Mutations at the interface of a nanobody and an Agaricales glutathione peroxidase

The nanobody covers a patch of the target, a glutathione peroxidase from Agaricales, where strand residues lie between helices and short loops. This surface offers exposed backbone for hydrogen bonding, nonpolar side chains and scattered charges. All structures, and the direction of every change in binding, come from computation and have not been checked experimentally.

Target sequence: MFPRALYSRLPLHRPRPSSSSFVLSASFFASLFHIQPAASMSVKELVDSAIAENKIAIFSKSWCPYSKKAKALFAEEFPQVQTTIFELDERDDGSAIQEYLLKVSGQRTVPNIFVNGQHVGGSDDVRASFNQGKLAQLVNA

Starting nanobody sequence: QVQLQESGGGLVQAGGSLRLSCAASGNDISVYSNGWYRQAPGKEREFVAAIHAGGTKRYADSVKGRFTISRDNAKNTVYLQMNSLKPEDTAVYYCASGLIGYWGQGTQVTVSS

Structure prediction before any mutation:
Amino acid sequence: MFPRALYSRLPLHRPRPSSSSFVLSASFFASLFHIQPAASMSVKELVDSAIAENKIAIFSKSWCPYSKKAKALFAEEFPQVQTTIFELDERDDGSAIQEYLLKVSGQRTVPNIFVNGQHVGGSDDVRASFNQGKLAQLVNA
Amino acid sequence: QVQLQESGGGLVQAGGSLRLSCAASGNDISVYSNGWYRQAPGKEREFVAAIHAGGTKRYADSVKGRFTISRDNAKNTVYLQMNSLKPEDTAVYYCASGLIGYWGQGTQVTVSS
């Protein structure tokens, strides 16, 4: 009666299963039962939430030199403000996120930077905004 | 509170031009990213153009070379100059400050054959 795991002979009755097991084996049934995905957050919901709920959101790739430059700028110049980073190369949905960002911002490239819900742009854009004193105004807004 | 008001839409013949305006209040547009989006009947809202705080301009491929985004910081106003208009440009045009931020009410652009 107790599984074991797996288990065993069957029947019993009622079954069982040796069958099967198998009885239809527990593994087979569990597979079928677990294949149905639960509802998941869409890429739109994920990105919109990331932008809305974080003062500084950077969509990045961990290997990208321009992404590293943007992260360094925020770390050095705004150390008191948390920067939230989404490494798209480390996510299964990374390409879908880039496509959505292109659709809503006109920018596919990384770094793709948002501050206070505003699209700042890429590495050159954030450097220009900083050099003009505008980035600080946006961060502190 | 930030408010955005679009104007300048209307009916125009194909090949014609329109200039849309977006007057902003409650923020300094030179600090913010400003954009134009459009939505045709039965379609999703799509990106048209943006001007970033640093001055970079971005355009959807379908409008490159025909549309020009600009801003006048003294008037706190963003513009979209639309030239060589096509029937496919028919839509409600929205001004926006940030993706999730502030949106205007929209202005209708209708391009007839």

Numbering is sequential along each chain and follows no antibody scheme. In the starting model, the binder's CDR1 loop lies against target Gln118, His119, Lys134, Gln137 and Leu138, while CDR2 reaches target His119, Val120 and Asp125. CDR3 and part of the framework meet the region around target Val104. Each step is compared with the baseline, the best design up to that point.

Step 1. The CDR2 mutation p.Ala53Val is predicted to improve binding greatly. Binder Ala53 makes a backbone hydrogen bond to target Lys134, whereas valine rests against target Ser129, and the contacts of binder Ser30 and His52 rearrange. The branched side chain plausibly fills space beside the helix that a methyl group leaves open. This variant becomes the baseline.

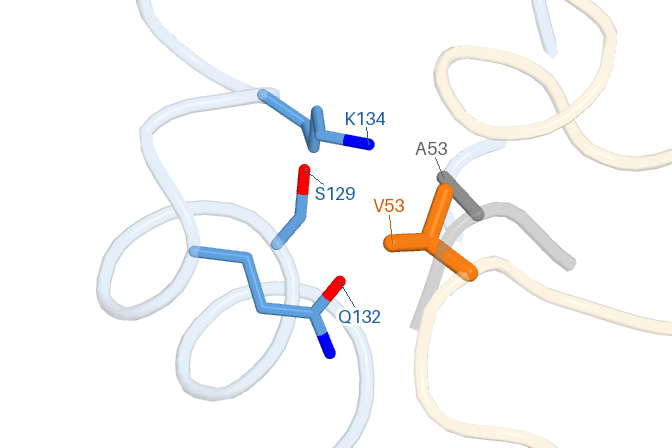
The site of p.Ala53Val, with the old side chain in gray, the new one in orange and target Ser129, Gln132 and Lys134 in blue. Only one of the repeated predictions is pictured each time, with dashes for its possible hydrogen bonds; the text goes by what most predictions agree on, which may be fewer bonds.

Step 2. With p.Leu99Val in CDR3, predicted binding is essentially unchanged. Valine keeps the leucine's contact with target Val104 and also touches target Phe114. This nonpolar patch appears to accept either aliphatic side chain, and the baseline retains leucine.

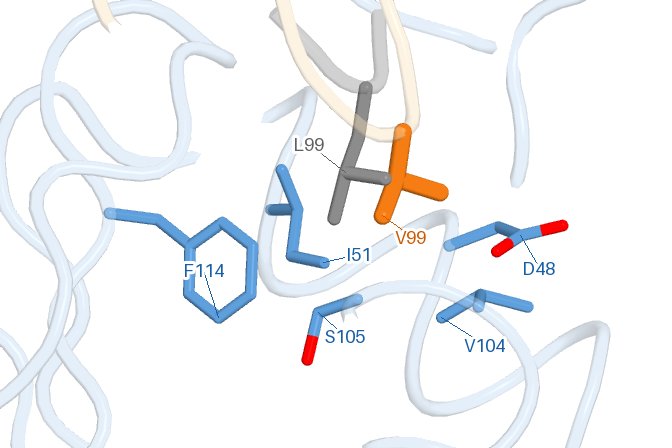
The p.Leu99Val site near target Ile51, Val104 and Phe114, with the old binder laid onto the new pose.

Step 3. The combination p.His52Ser/p.Val53Arg/p.Leu99Met is predicted to impair binding severely. In the baseline, binder His52 lies against target His119 and Asp125 and hydrogen bonds to the backbone of target Val120, while the other two positions touch target Ser129 and Val104. The variant cannot be placed reliably, so its contacts are unknown and no single mutation can be blamed. It is discarded.

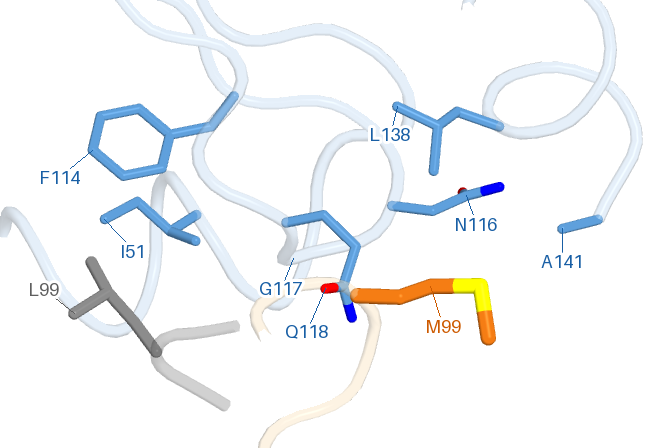
The p.Leu99Met site near target Ile51, Phe114 and Gly117, with the variant laid onto the earlier pose.

Step 4. The predicted effect of p.Tyr32Trp in CDR1 is neutral. Tyrosine touches target Gln118 and Leu138, and tryptophan keeps only the former, while binder His52 gains a hydrogen bond to the backbone of target His119. Loss and gain may offset each other. The baseline stands.

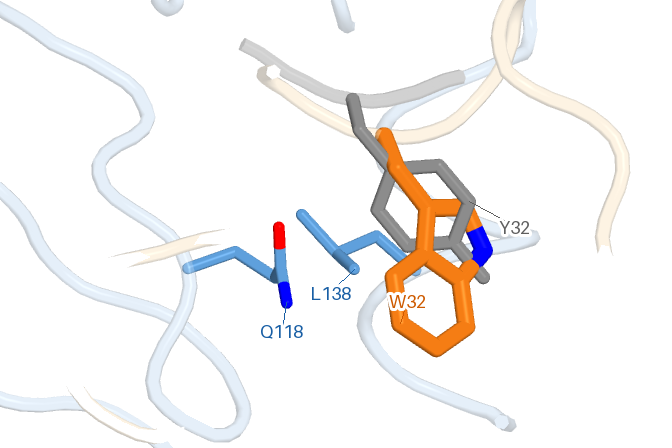
Close-up of p.Tyr32Trp with target Gln118 and Leu138.

Step 5. After p.Val31Lys in CDR1, the modelled interaction gets much weaker. Binder Val31 sits against target Gln137 and Leu138 on a helix, and the lysine variant has no dependable bound arrangement. A long, charged side chain probably suits this partly nonpolar spot poorly, particularly with target Lys134 nearby. Valine stays.

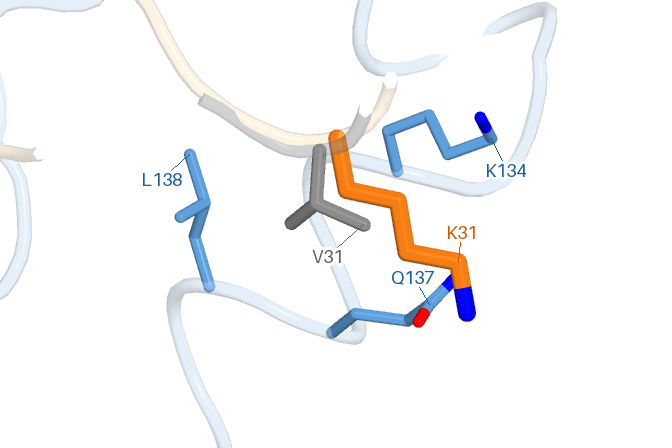
The p.Val31Lys variant laid onto the earlier pose, with target Lys134, Gln137 and Leu138.

Step 6. The variant p.Ser30Gly/p.His52Leu/p.Gly54Ser is predicted to bind about as tightly as the baseline. The binder shifts, its Gly30 bonds to target Lys134 through the backbone, and its Leu52 keeps only target His119 among the histidine's partners. Binder Ser54, replacing a glycine that hardly reaches the surface, hydrogen bonds to target Asp125, Ser129 and Gln132. Binder Ser33 gains bonds to target Gln118, but binder Val53 leaves target Ser129. The added hydrogen bonds bring no net benefit, and the variant is not kept.

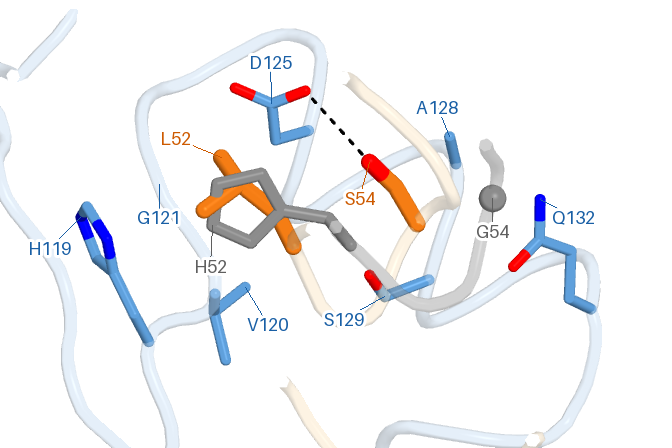
The p.His52Leu/p.Gly54Ser sites with target His119, Asp125, Ser129 and Gln132, the old binder laid onto the new pose.

Step 7. The pair p.Val31Lys/p.Leu99Phe is predicted to weaken binding sharply. The original residues touch target Gln137, Leu138 and Val104, but no trustworthy placement emerges for their replacements. Because binder Lys31 alone has a similar effect in step 5, the result says little about phenylalanine. The baseline is unchanged.

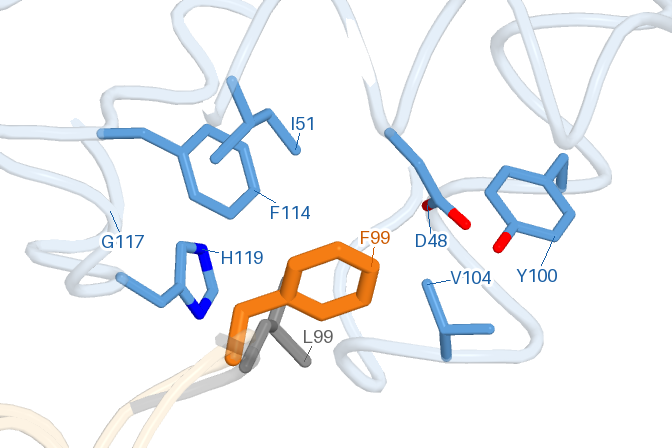
Close-up of p.Leu99Phe with target Ile51, Tyr100, Val104 and Phe114.

Step 8. For p.Val31Ala, the predicted effect is strongly negative. Alanine touches target Lys134 but no longer reaches target Gln137 or Leu138. No charge is introduced here, so the bulk of valine against this helix seems to matter in its own right. Binder Val31 is retained.

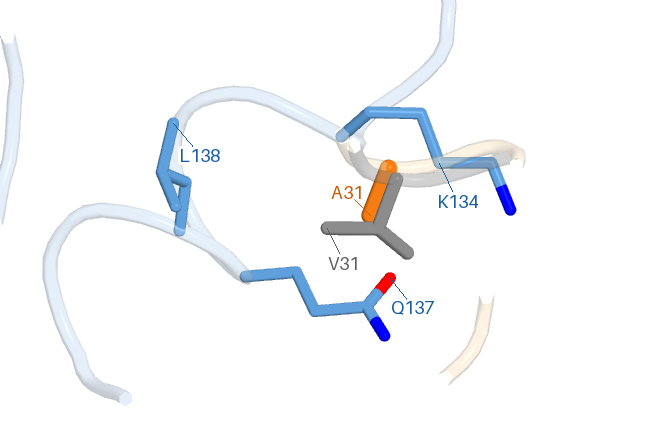
Close-up of p.Val31Ala with target Lys134, Gln137 and Leu138.

Step 9. A binder carrying p.His52Met/p.Arg58Tyr in CDR2 is predicted to bind more weakly. Methionine lies against target His119, Gly121 and Asp125 but lacks the histidine's hydrogen bond to target Val120. Tyrosine preserves the arginine's contacts with target Gly106 and Gln107 but cannot form its salt bridge to target Asp125. The lost charge pair is a likely cause, although the mutations are not separated. Neither is carried forward.

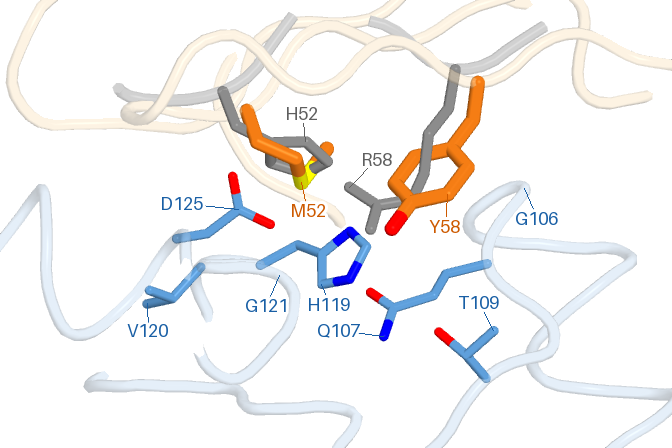
The p.His52Met/p.Arg58Tyr sites with target Gly106, Gln107, His119 and Asp125.

Step 10. The pair p.Ser30Gly/p.His52Leu is predicted to strengthen binding. Binder Gly30 replaces the serine's hydrogen bond to target Lys134 with one from its backbone. Leucine gives up the histidine's hydrogen bond and its contact with target Asp125, settling against target His119 and Val120. The binder shifts, and its Ser33 gains hydrogen bonds to target Gln118. This becomes the baseline. Step 6 differs only by p.Gly54Ser, so that serine appears to cancel the benefit, perhaps by changing how CDR2 sits.

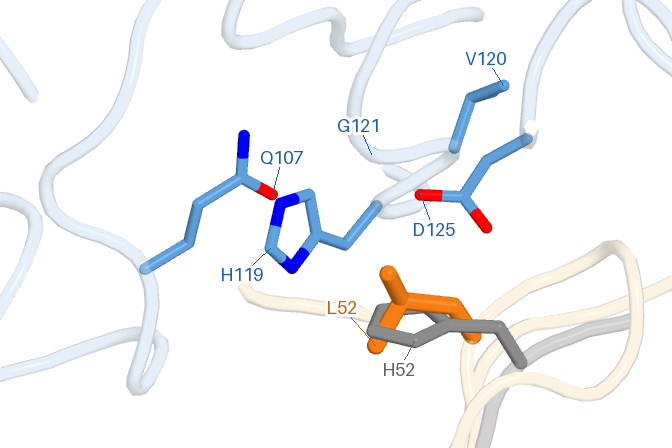
The p.His52Leu site with target His119, Val120 and Asp125, the old binder laid onto the new pose.

Step 11. With p.Val31Ala/p.Val53Gly, the modelled interaction gets far weaker. In the current baseline, binder Val53 pairs backbone to backbone with target His119 and nestles against target Val120, Lys134 and Leu138. Glycine offers only a backbone bond to target Lys134. Binder Ala31 also loses target Leu138, and the binder moves, drawing its Leu52 off target Val120. Steps 1 and 8 suggest that both truncations contribute, and both valines stay.

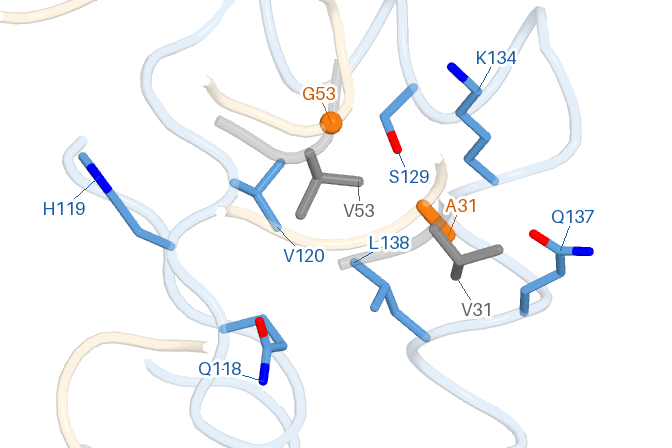
The p.Val31Ala/p.Val53Gly sites with target His119, Val120, Lys134, Gln137 and Leu138.

Step 12. The variant p.Tyr32Trp/p.Thr56Ser/p.Leu99Phe is predicted to bind more tightly. Binder Phe99 extends the leucine's contacts with target Val104 and Phe114 to target Ile51 and Ser105, although CDR3 loses backbone bonds to target Gly117 and Gln118. Binder Ser56 preserves the threonine's bond to target Asp125, and binder Trp32 touches target Gln118 as in step 4. Broader coverage of the nonpolar patch by the phenyl ring is a plausible explanation, but no variant isolates it. All three mutations enter the baseline.

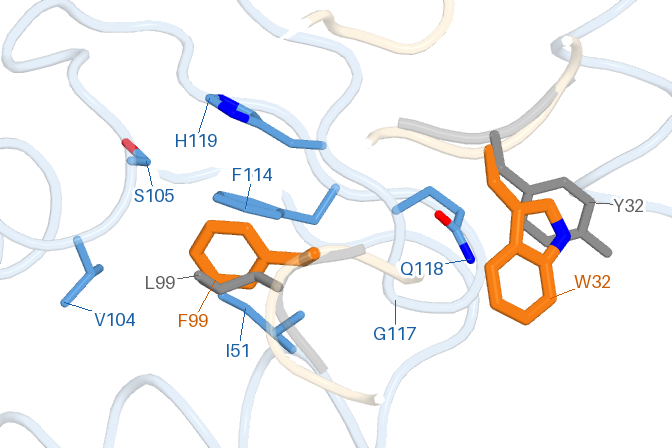
The p.Tyr32Trp/p.Leu99Phe sites with target Ile51, Val104, Ser105, Phe114 and Gln118.

Step 13. The CDR1 mutation p.Ser33Gln is predicted to impair binding. Glutamine maintains the contacts with target His119 and the backbone bond to target Gln118, but the serine's side-chain bond to that same residue disappears. A short hydroxyl side chain probably matches the close spacing along this strand better. Serine is kept.

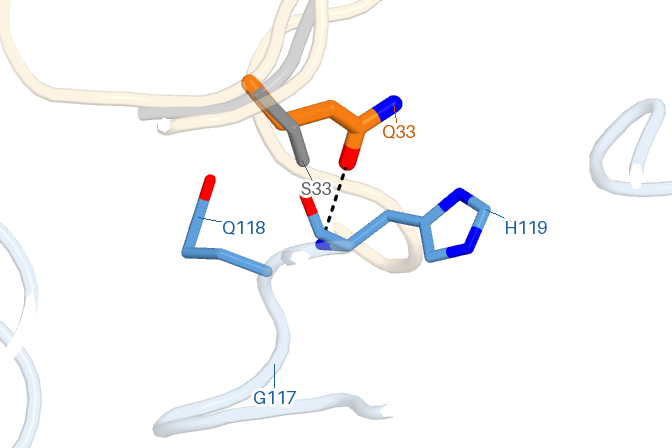
Close-up of p.Ser33Gln with target Gly117, Gln118 and His119.

Step 14. The predicted effect of p.Val53Ile/p.Phe99Met is negative. Isoleucine still touches target Val120 and Leu138 but loses the backbone pairing with target His119, and neighbouring binder Gly54 loses its bond to target Ser129. Methionine keeps the phenylalanine's partners and adds target His119 and Gly117. Crowding by the larger isoleucine may be responsible, though a cost from losing the rigid ring cannot be excluded. The baseline stands.

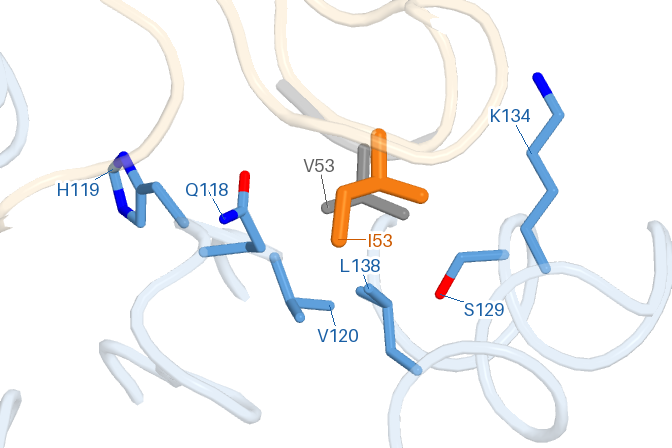
Close-up of p.Val53Ile with target His119, Val120, Ser129 and Leu138.

Step 15. Together, p.Leu52Ser/p.Ile100Phe are predicted to weaken binding greatly. Binder Leu52 rests on target His119 and Val120, whereas binder Ile100 in CDR3 only grazes target Asp48 and Tyr100. The variant yields no reliable complex from which to read new contacts. Serine at binder position 52 also features in step 3, which makes it suspect, but it is accompanied by other mutations both times. Neither change is adopted.

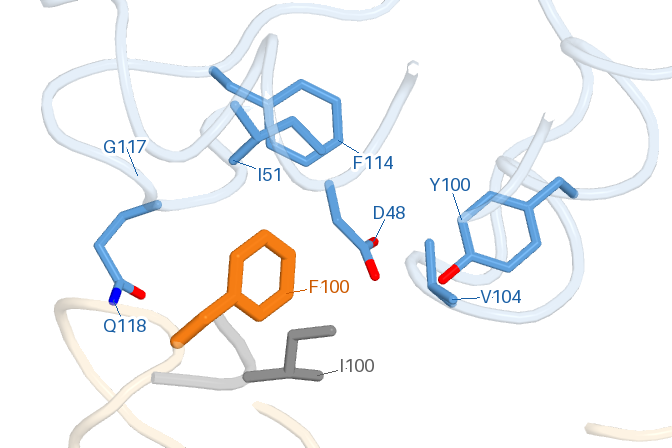
Close-up of p.Ile100Phe with target Asp48, Ile51 and Tyr100.

Step 16. The variant p.Leu52Gln/p.Arg58Ser/p.Phe99Pro is predicted to bind far more weakly. Glutamine trades target His119 and Val120 for target Gln107 and Asp125. Serine bonds to the backbone of target Gly106 but forfeits the salt bridge, and proline loses target Ile51 and Ser105. The binder shifts, and its Gly30 and Val31 release target Lys134 and Gln137, respectively. New hydrogen bonds apparently fail to compensate for these scattered losses, and the variant is set aside.

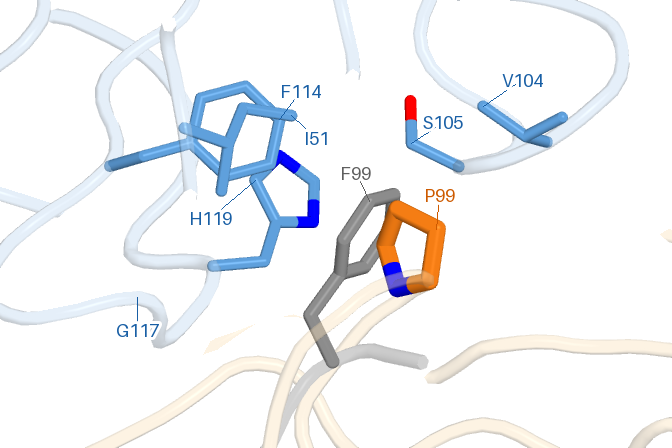
Close-up of p.Phe99Pro with target Ile51, Val104, Ser105 and Phe114.

Step 17. With p.Val31Pro/p.Ser33Gly/p.Arg58Tyr, the modelled interaction gets much weaker. Proline still touches target Gln137 and Leu138, but glycine has no lasting hold on target Gln118 or His119. Tyrosine lies along the target loop at Gly106 and Gln107 without bridging to target Asp125. Binder Leu52 and Val53 also lose target Val120, suggesting that the grip on the strand loosens as a whole. The individual contributions are unresolved, and the baseline is retained.

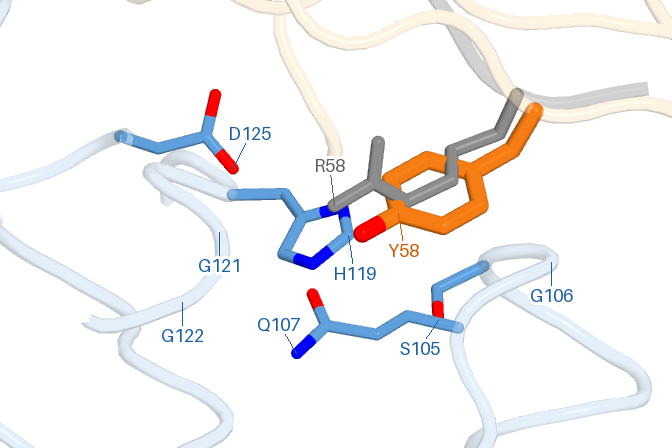
Close-up of p.Arg58Tyr with target Gly106, Gln107, His119 and Asp125.

The best design overall comes from step 12 and carries p.Ser30Gly/p.Tyr32Trp/p.His52Leu/p.Ala53Val/p.Thr56Ser/p.Leu99Phe. It is predicted to bind far more tightly than the starting nanobody, and its interface is modelled with confidence.

Final nanobody sequence: QVQLQESGGGLVQAGGSLRLSCAASGNDIGVWSNGWYRQAPGKEREFVAAILVGGSKRYADSVKGRFTISRDNAKNTVYLQMNSLKPEDTAVYYCASGFIGYWGQGTQVTVSS

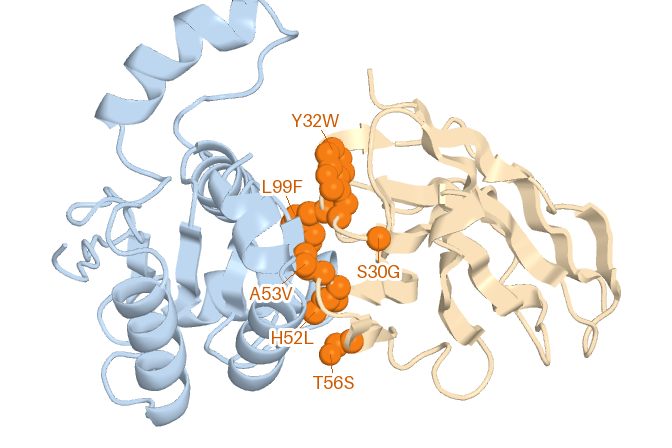
The whole final complex, with the target in pale blue, the binder in pale orange and side chains that differ from the start as orange spheres.

The predictions favor a binder that hydrogen bonds to the target strand at Gln118 and His119 and sets well-sized nonpolar side chains around it. Binder Ser33 supplies a short polar contact to that strand. Valines at binder positions 31 and 53, which have the clearest support from single mutations, cover target Leu138 and its neighbours. With evidence only from combined mutations, the predictions also favor binder Leu52, together with Gly30, for the fit against target His119 and Val120, binder Phe99 over target Ile51, Val104 and Phe114, and binder Arg58 opposite target Asp125. Glycine is preferred to serine at binder position 54, and position 32 accepts tyrosine or tryptophan. Framework Tyr37, Glu44 and Phe47 contact target Lys103 to Gly106, but their importance is untested.

The predictions argue against lysine or alanine at binder position 31, glutamine at 33 and a side chain smaller than valine at 53. More tentatively, they disfavor glycine at 33, serine or glutamine at 52, larger residues at 53 and removal of the positive charge at 58. On this surface, added contacts do not by themselves improve predicted binding, especially when they come at the expense of the existing fit along the strand.